Charge, aromatic rings and exposed backbone at one binding site on a DUF4265 domain-containing protein

The target is a DUF4265 domain-containing protein from Janthinobacterium, and the binder is a 67-residue miniprotein. All the structures and outcomes below were computed; no experiment has yet tested any of them.

Target sequence: MKELMENINCKGIPHIRVLADEDTDGPTYETLPARQIDEHVFELLASPGLALNLARGDIVNIANPLSPAQVLKRGGNFCIKIYDADAVSQSAVDQLEYDVQKQLGGTMDGQYEGNLTFSVPGHHGIYNVNGPFDAFREATGVEWYFANIYANLDDDNDESYQQQNRRKGL

Starting binder sequence: MSRRLSRSARAFLRNLAVEARAAVEAGESVEEFARLVEDQLARFGFHGLYQRGDRFFVESDRERIEI

Predicted starting complex, target first:
């Protein structure tokens, strides 16, 4: 697959750099497509492959480049990651991307060195998005996980959906 | 437990630590967060997540791992 990064960089789509990691060699930044809302404030247009606790649609503040992007408002998408899929055939990856789009209306936002990143609309609810990912795990043995899940994610989704799936008081 | 964690499990746990801290900083209990991620924990071989002081741990039948 031609890399999503290549497509993201075309046609003058604005990009931002977010702190993705830091080790003894210093910080690592990840470039993401984004739409500017205000000075230092952006809506993410893709879920990151490296940076943690972020998803497509999140409104973030990046005024401090030495800190992780500060989430100001969740954008209503789950970020789902699959790590260490190097040995998985590209046809299995392509099938997963198709199933995620067809069944959930989601997208594969990145594929890099065996890491896959997906954005899945949160209105499905946390218990209703597993199907294509479980099928992938059953076929390949490679696990998946939510990268931005916590109790108040549902509060940023459709209001009718929020009423049905509110879990804050559990 | 003597076995090494896979690269996938380490990536999952690194992300889980960030998510747990974000949840607690937003006012969620670690117990509520642990229930929310319970199925994911089980898929990676863990059955518990808890906080002691400002540190988070996952546990399996044989060991605890600080994350």
């Amino acid at each position: 697959m031609k890399e999503l990064m290549e497509n993201i960089n075309c046609k003058g789509i604005p990009h931002i750099r977010v702190l993705a990691d830091e080790d003894t060699d210093g910080p690592t930044y990840e470039t993401l497509p984004a739409r500017q809302i205000d000075e230092h404030v952006f809506e993410l247009l893709a879920s990151p492959g490296l940076a943690l606790n972020l998803a497509r649609g999140d409104i973030v503040n990046i005024a401090n480049p030495l800190s992780p992007a500060q989430v100001l408002k969740r954008g209503g998408n789950f970020c789902i990651k699959i790590y260490d899929a190097d040995a998985v055939s590209q046809s299995a990856v392509d099938q997963l991307e198709y199933d995620v789009q067809k069944q959930l209306g989601g997208t594969m936002d990145g594929q890099y060195e065996g890491n896959l990143t997906f954005s899945v609309p949160g209105h499905h609810g946390i218990y209703n998005v597993n199907g294509p990912f479980d099928a992938f795990r059953e076929a390949t043995g490679v696990e998946w996980y939510f990268a931005n899940i916590y109790a108040n994610l549902d509060d940023d989704n459709d209001e009718s959906y929020q009423q049905q799936n509110r879990r804050k008081g559990l | 437990m003597s076995r090494r964690l896979s690269r996938s499990a380490r990536a999952f746990l690194r992300n889980l630590a960030v998510e747990a801290r974000a949840a607690v900083e937003a006012g969620e209990s670690v117990e509520e967060f642990a229930r929310l991620v319970e199925d994911q924990l089980a898929r990676f071989g863990f059955h518990g997540l808890y906080q002691r002081g400002d540190r988070f741990f996952v546990e399996s039948d044989r060991e605890r791992i600080e994350i």

The site poses a mixed chemical problem. Acidic side chains (Asp21, Asp84, Asp86, Glu143) lie near basic ones (Lys81, Arg137), so a charge that suits one spot may be wrong a short distance away. Among them sit the aromatic rings of Tyr83, Trp144, Tyr145 and Tyr150, which offer broad surfaces to cover. A loop running from Phe146 to Ala151 also presents backbone polar groups that need hydrogen-bonding partners. The starting binder met this surface with two helices. In helix 1, Arg7 paired with Asp84 and Asp86, Arg14 paired with Asp21, and Phe12 lay on Tyr145. In helix 2, Gln40 hydrogen-bonded to the backbone of Phe146, Arg43 paired with Glu143, and Phe44 rested on Glu143 and Tyr145. Each trial below was compared with the working design, meaning the best design up to that point.

Trial 1 combined three swaps: R14K and A22S in helix 1, and E28M in the loop between the helices. Arg14 had formed a salt bridge with the target's Asp21, Ala22 had only grazed Asn53, and Glu28 had rested on Ala151. Together the swaps were predicted to be helpful, and they were carried forward. Lys14 kept the salt bridge and also touched Leu52, Ser22 hydrogen-bonded to Asn53, and Met28 lay against Tyr150. A nonpolar side chain probably suits that ring better than an acid does, though the three effects cannot be separated.

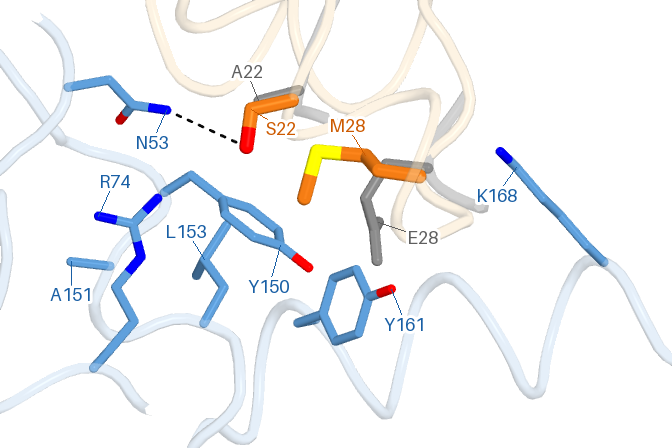
Close-up of E28M and A22S, old side chains gray and new ones orange, with target residues in blue including Asn53, Tyr150 and Ala151. Each close-up shows one of several predicted models, with close polar atoms joined by dashes; the text goes by what most predictions agree on, which may be fewer bonds.

Trial 2 paired A11D in helix 1 with Q40I in helix 2. Ala11 had sat against the target's Tyr83, while Gln40 had touched Tyr145 and Phe146 and hydrogen-bonded to the backbone of Phe146. The pair was predicted to be severely harmful, and the working design stayed as it was. The model could not place this variant reliably, so its new contacts cannot be read. One plausible factor is that isoleucine cannot replace the hydrogen bond made by the glutamine side chain, but A11D may have contributed as well.

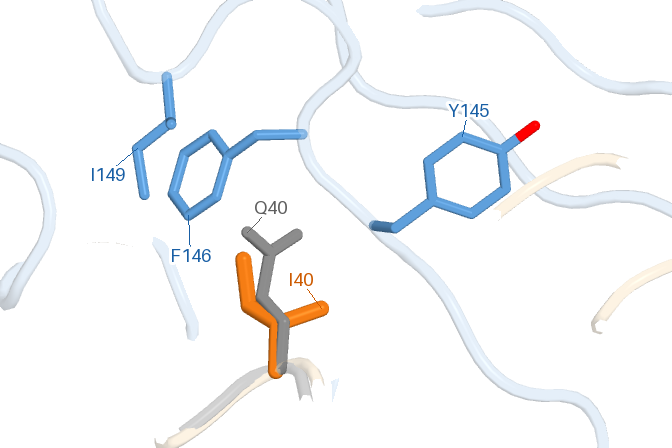
Close-up of Q40I, with the variant laid onto the earlier design's pose, near target residues Tyr145, Phe146 and Ile149.

Trial 3 made a single swap in helix 2, R43Y. Arg43 had formed a salt bridge with Glu143, hydrogen-bonded to the backbone of Trp144 and lain against Trp144. With tyrosine there, the binder was predicted to bind far more weakly, and the swap was dropped. The binder shifted on the target. Tyr43 hydrogen-bonded to Asp84 and touched Val142 and Glu143, while Arg7 lost its contacts with Tyr83 and Asp84. The likely reason is charge: tyrosine is neutral and cannot pair with Glu143 as arginine did.

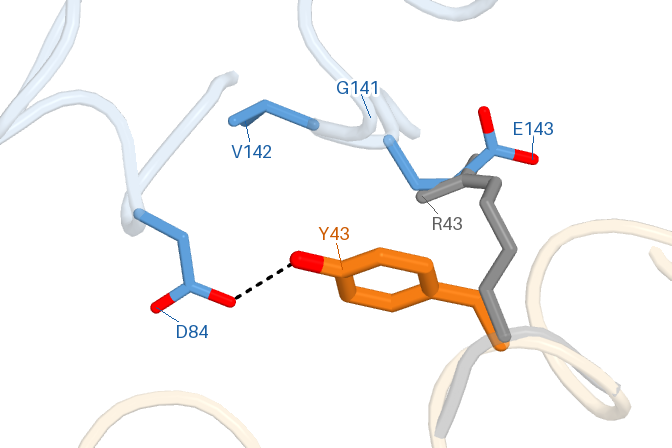
Close-up of R43Y, with the old binder laid onto the new pose, near target residues Asp84, Gly141, Val142 and Glu143.

Trial 4 joined A11V in helix 1 to E32G in helix 2. Ala11 had sat on Tyr83, and Glu32 had made no lasting contact with the target. The outcome was predicted to be strongly harmful, so neither swap was kept. Val11 still touched Tyr83, Gly32 touched nothing, and Ser8 even gained contact with Tyr83 and a backbone hydrogen bond to Asp84. These contacts do not account for the loss, and the two swaps cannot be told apart.

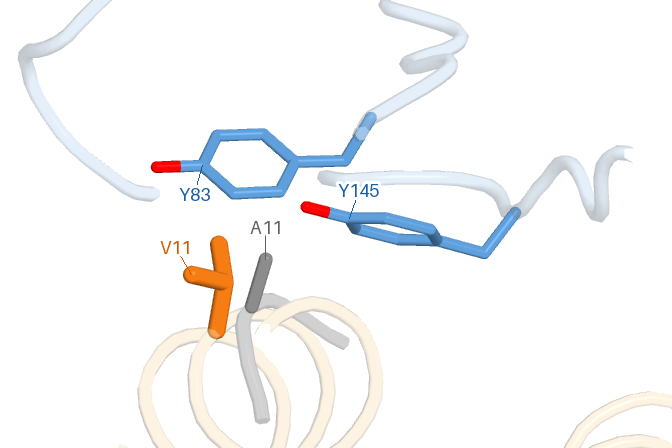
Close-up of A11V, near target residues Tyr83 and Tyr145.

Trial 5 brought three swaps to helix 2: E32Q, R35E and F44Y. Glu32 and Arg35 had made no steady contact, whereas Phe44 had lain against the target's Glu143 and Tyr145. This variant was predicted to bind far more weakly, and the working design was unchanged. The binder shifted, Tyr44 kept Glu143 but lost Tyr145, and Arg43 moved against Arg137. The added polar hydroxyl may have suited the Phe44 position poorly, but the other two swaps could also have played a part.

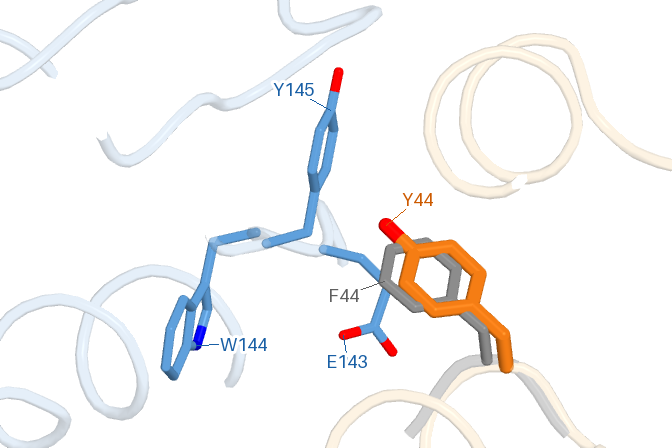
Close-up of F44Y, near target residues Glu143, Trp144 and Tyr145.

Trial 6 changed three helix 1 positions at once: R7A, F12D and E19L. Arg7 had paired with Asp84 and lain against Tyr83, Phe12 had covered Tyr145, and Glu19 had hydrogen-bonded to the backbone of Asn148, Ile149 and Tyr150. A large loss was predicted, and all three swaps were rejected. No reliable placement emerged, so the new contacts are unknown. The set removed a positive charge, an aromatic ring and a hydrogen-bonding side chain together, and any of these losses might matter.

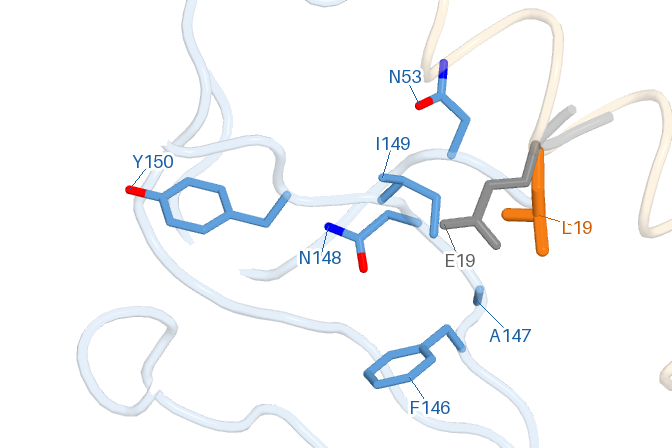
Close-up of E19L, near target residues including Asn53, Phe146, Asn148, Ile149 and Tyr150.

Trial 7 combined S22A in helix 1 with R35Y and Q40E in helix 2. Ser22 had hydrogen-bonded to Asn53, Arg35 had touched nothing steadily, and Gln40 had joined the backbone of Phe146 while resting on Tyr145 and Phe146. The combination was predicted to be very harmful and went no further. Again the model gave no dependable placement. Glutamate's negative charge may be less welcome at position 40 than glutamine's neutral amide, though this trial alone cannot show it.

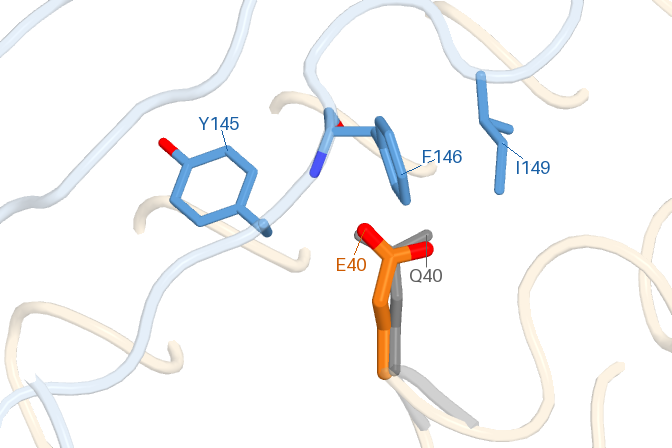
Close-up of Q40E from the trial with S22A and R35Y, laid onto the earlier design's pose, near target residues Tyr145, Phe146 and Ile149.

Trial 8 paired K14R in helix 1 with R35Y in helix 2. Lys14 had formed a salt bridge with Asp21 and touched Leu52; Arg35 had no steady partner. Taken together, the swaps were predicted to be harmless, with no real change in binding, and the working design was retained. Arg14 kept the salt bridge but not the Leu52 contact, Tyr35 reached Lys168, and Val37 lost its contact with Ile149. Both lysine and arginine carry the positive charge that Asp21 calls for, which probably explains why position 14 tolerated either.

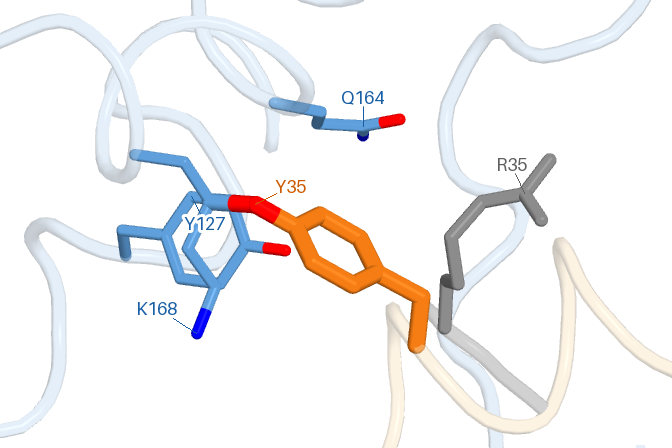
Close-up of R35Y, near target residues Tyr127, Gln164 and Lys168.

Trial 9 paired S8N in helix 1 with L36P in helix 2. Ser8 had lightly brushed Tyr83, Asp84 and Glu143, while Leu36 had nestled against Ile126, Ile149 and Leu153. The variant was predicted to bind more weakly, and the working design stood. Asn8 gained hydrogen bonds to the backbone of Tyr83 and Glu143, but Pro36 touched Ile149 and Tyr161 instead of the full earlier set, and Arg7 lost Tyr83. Proline fits poorly within helices, so L36P is the likelier culprit, though not a proven one.

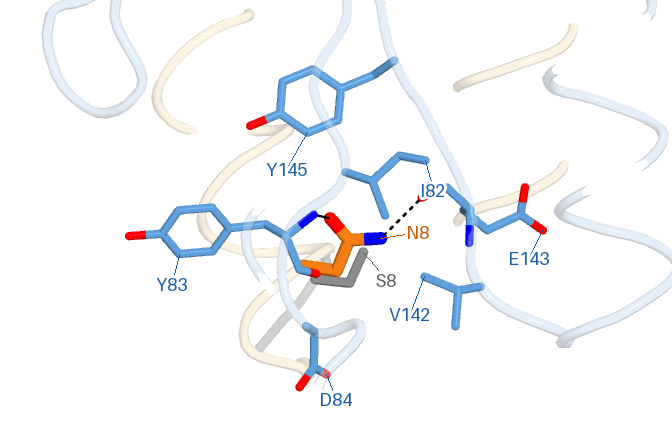
Close-up of S8N, near target residues including Tyr83, Asp84, Val142, Glu143 and Tyr145.

Trial 10 tested D54E alone, in a loop away from the target. Asp54 had made no steady contact. The swap was predicted to be harmless, leaving binding about the same, and it was not carried forward. Glu54 touched nothing either, as might be expected when one acid replaces another outside the interface.

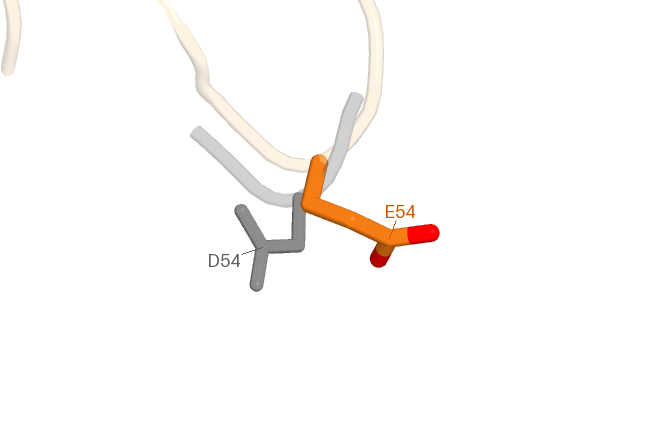
Close-up of D54E, where no target residue is close enough to be drawn.

Trial 11 tested S29H alone, in the loop between the helices. Ser29 had also lacked a steady contact. Binding was predicted to be essentially unchanged, so the working design remained in place. His29 found no partner, although Glu19 now touched Tyr150. A position that makes no contact with either side chain probably has little influence.

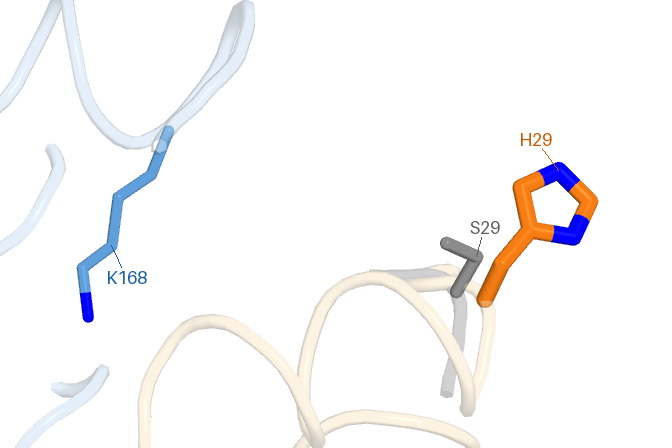
Close-up of S29H, near target residue Lys168.

Trial 12 joined R35K and Q40E, both in helix 2. Arg35 had made no steady contact, and Gln40 still held the backbone of Phe146 and lay against Tyr145 and Phe146. The pair was predicted to be severely harmful and was discarded. No trustworthy placement was obtained. R35K preserves charge at a position without contacts, so suspicion falls on Q40E, where a neutral amide became an acid.

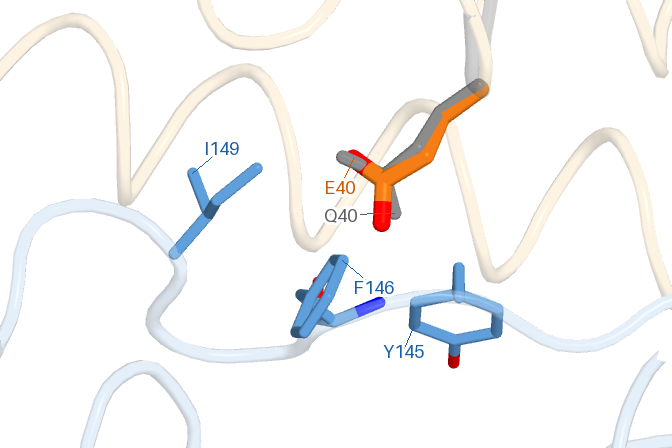
Close-up of Q40E from the trial with R35K, laid onto the earlier design's pose, near target residues Tyr145, Phe146 and Ile149.

Trial 13 made one swap in helix 1, F12A. Phe12 had covered the ring of Tyr145. Without it, the binder was predicted to bind far more weakly, and phenylalanine was kept. Ala12 still touched Tyr145, but the binder shifted, Arg7 lost Tyr83 and Asp84, and Ala23 lost Tyr150. Alanine is much smaller and has no ring, so it probably covers Tyr145 too thinly to hold the binder in place.

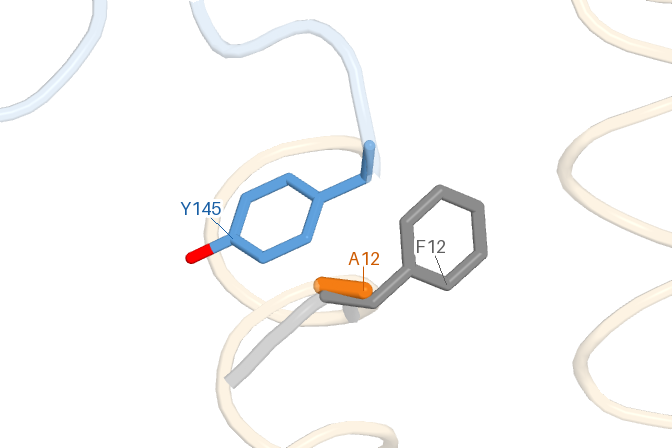
Close-up of F12A, near target residue Tyr145.

Trial 14 combined A26S, near the end of helix 1, with R43F in helix 2. Ala26 had touched Tyr150, while Arg43 had paired with Glu143, hydrogen-bonded to the backbone of Trp144 and lain on Trp144. The result was predicted to be strongly harmful, and neither swap was retained. The model did not settle on a placement. Phenylalanine, like the tyrosine tried earlier at position 43, lacks the positive charge to pair with Glu143, though A26S may have added to the loss.

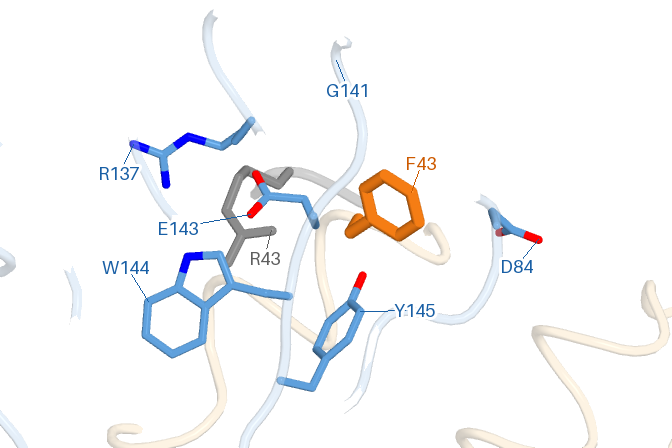
Close-up of R43F, near target residues including Asp84, Arg137, Glu143, Trp144 and Tyr145.

Trial 15 tested N15D alone, in the middle of helix 1. Asn15 had rested on Leu52, Tyr145 and Ala147 and hydrogen-bonded to the backbone of Phe146 and Ala147. This swap was predicted to be helpful, and Asp15 entered the working design. It kept the three resting contacts, formed a salt bridge with Lys81, and hydrogen-bonded to Tyr145 and to the backbone of Asn53. Some bonds elsewhere were lost, including that of Ser22 to Asn53. The new negative charge facing a lysine is the likeliest source of the gain.

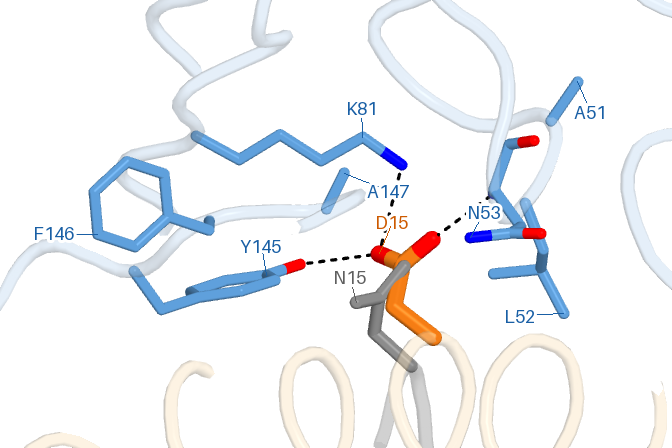
Close-up of N15D, near target residues including Leu52, Asn53, Lys81, Tyr145 and Phe146.

Trial 16 paired E19Q in helix 1 with A42R in helix 2. Glu19 had hydrogen-bonded to the backbone of Ile149 and Tyr150 and touched Asn53 and Asn148 as well; Ala42 had made no steady contact. The pair was predicted to bind more tightly, and both swaps joined the working design. Gln19 hydrogen-bonded to the backbone of Phe146, Asn148 and Ile149, Ser22 regained Asn53, and Arg42 touched nothing. A neutral amide may serve this polar loop better than an acid, but the contribution of A42R remains unresolved.

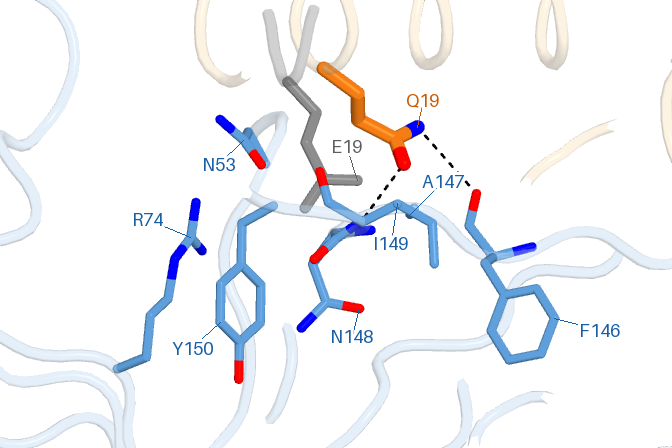
Close-up of E19Q, near target residues including Asn53, Phe146, Ala147, Asn148 and Ile149.

Trial 17 tested A26I alone, near the end of helix 1. Ala26 had lightly grazed Ala151. The swap was predicted to be harmful, and alanine stayed. Ile26 made no steady contact, while Asp15 gained one with Leu52. The larger side chain may simply fit badly there, but the contacts offer little direct evidence.

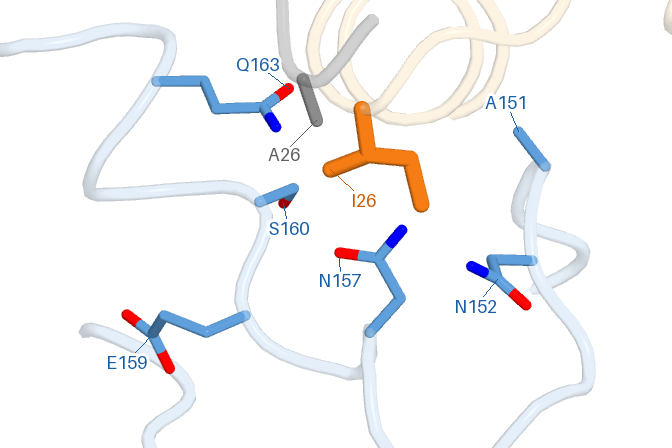
Close-up of A26I, near target residues including Ala151, Asn152, Asn157 and Glu159.

Trial 18 combined K14E and S22Q, both in helix 1. Lys14 had paired with Asp21 and touched Leu52, and Ser22 had hydrogen-bonded to Asn53. The variant was predicted to bind more weakly, and the working design was left intact. Gln22 kept the bond to Asn53, but Glu14 held only Leu52, and Asp15 lost its resting contact with Lys81. Placing an acid near Asp21 replaces attraction with repulsion, which probably explains at least part of the loss.

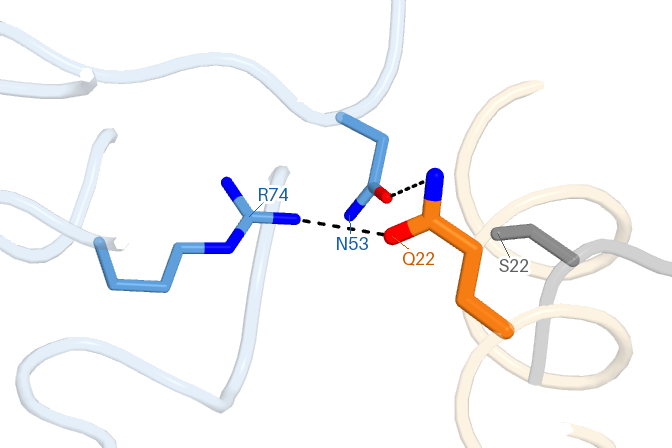
Close-up of S22Q, near target residues Asn53 and Arg74.

The best design overall was therefore the one reached in trial 16. It carried R14K, N15D, E19Q, A22S, E28M and A42R, and it was predicted to bind far more tightly than the starting binder.

Best design sequence: MSRRLSRSARAFLKDLAVQARSAVEAGMSVEEFARLVEDQLRRFGFHGLYQRGDRFFVESDRERIEI

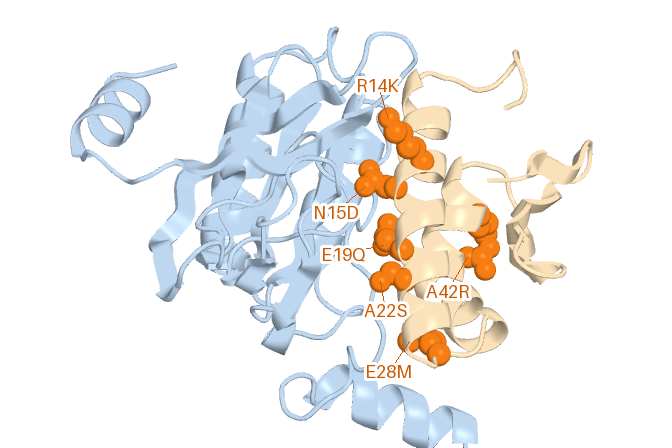
The whole final complex, with the target pale blue, the binder pale orange, and the side chains that differ from the start shown as orange spheres.

What this target wants from a binder, as far as the predictions show, is charge placed residue by residue. They favor a positive side chain at position 14, facing Asp21: lysine and arginine both served, while the trial that put glutamate there lost ground. They favor arginine at position 43, beside Glu143 and the backbone of Trp144, even though Arg137 lies close by; both aromatic replacements accompanied large losses, and tyrosine did so alone. Aspartate suits position 15, where it meets Lys81. Arg7, opposite Asp84 and Asp86, looks worth keeping, but it was removed only alongside other changes.

The aromatic and polar contacts matter as well. Phenylalanine at position 12 covers Tyr145, and cutting it back to alanine was costly by itself. Phenylalanine at position 44 also appears preferable to tyrosine, with less certainty. For the backbone of the Phe146 to Ile149 loop, the predictions favor neutral glutamine at positions 19 and 40. Every trial that replaced Gln40 fared far worse, though always with a companion swap. A small polar serine at position 22 can reach Asn53, and methionine at position 28 came in with a helpful set.

The predictions advise against an acid near Asp21, against losing the positive charge beside Glu143, and against isoleucine at position 26. Proline at position 36 and changes to Ala11 are also poor bets, on weaker evidence. Positions 29 and 54, which touch nothing, offered no gain from the swaps tried.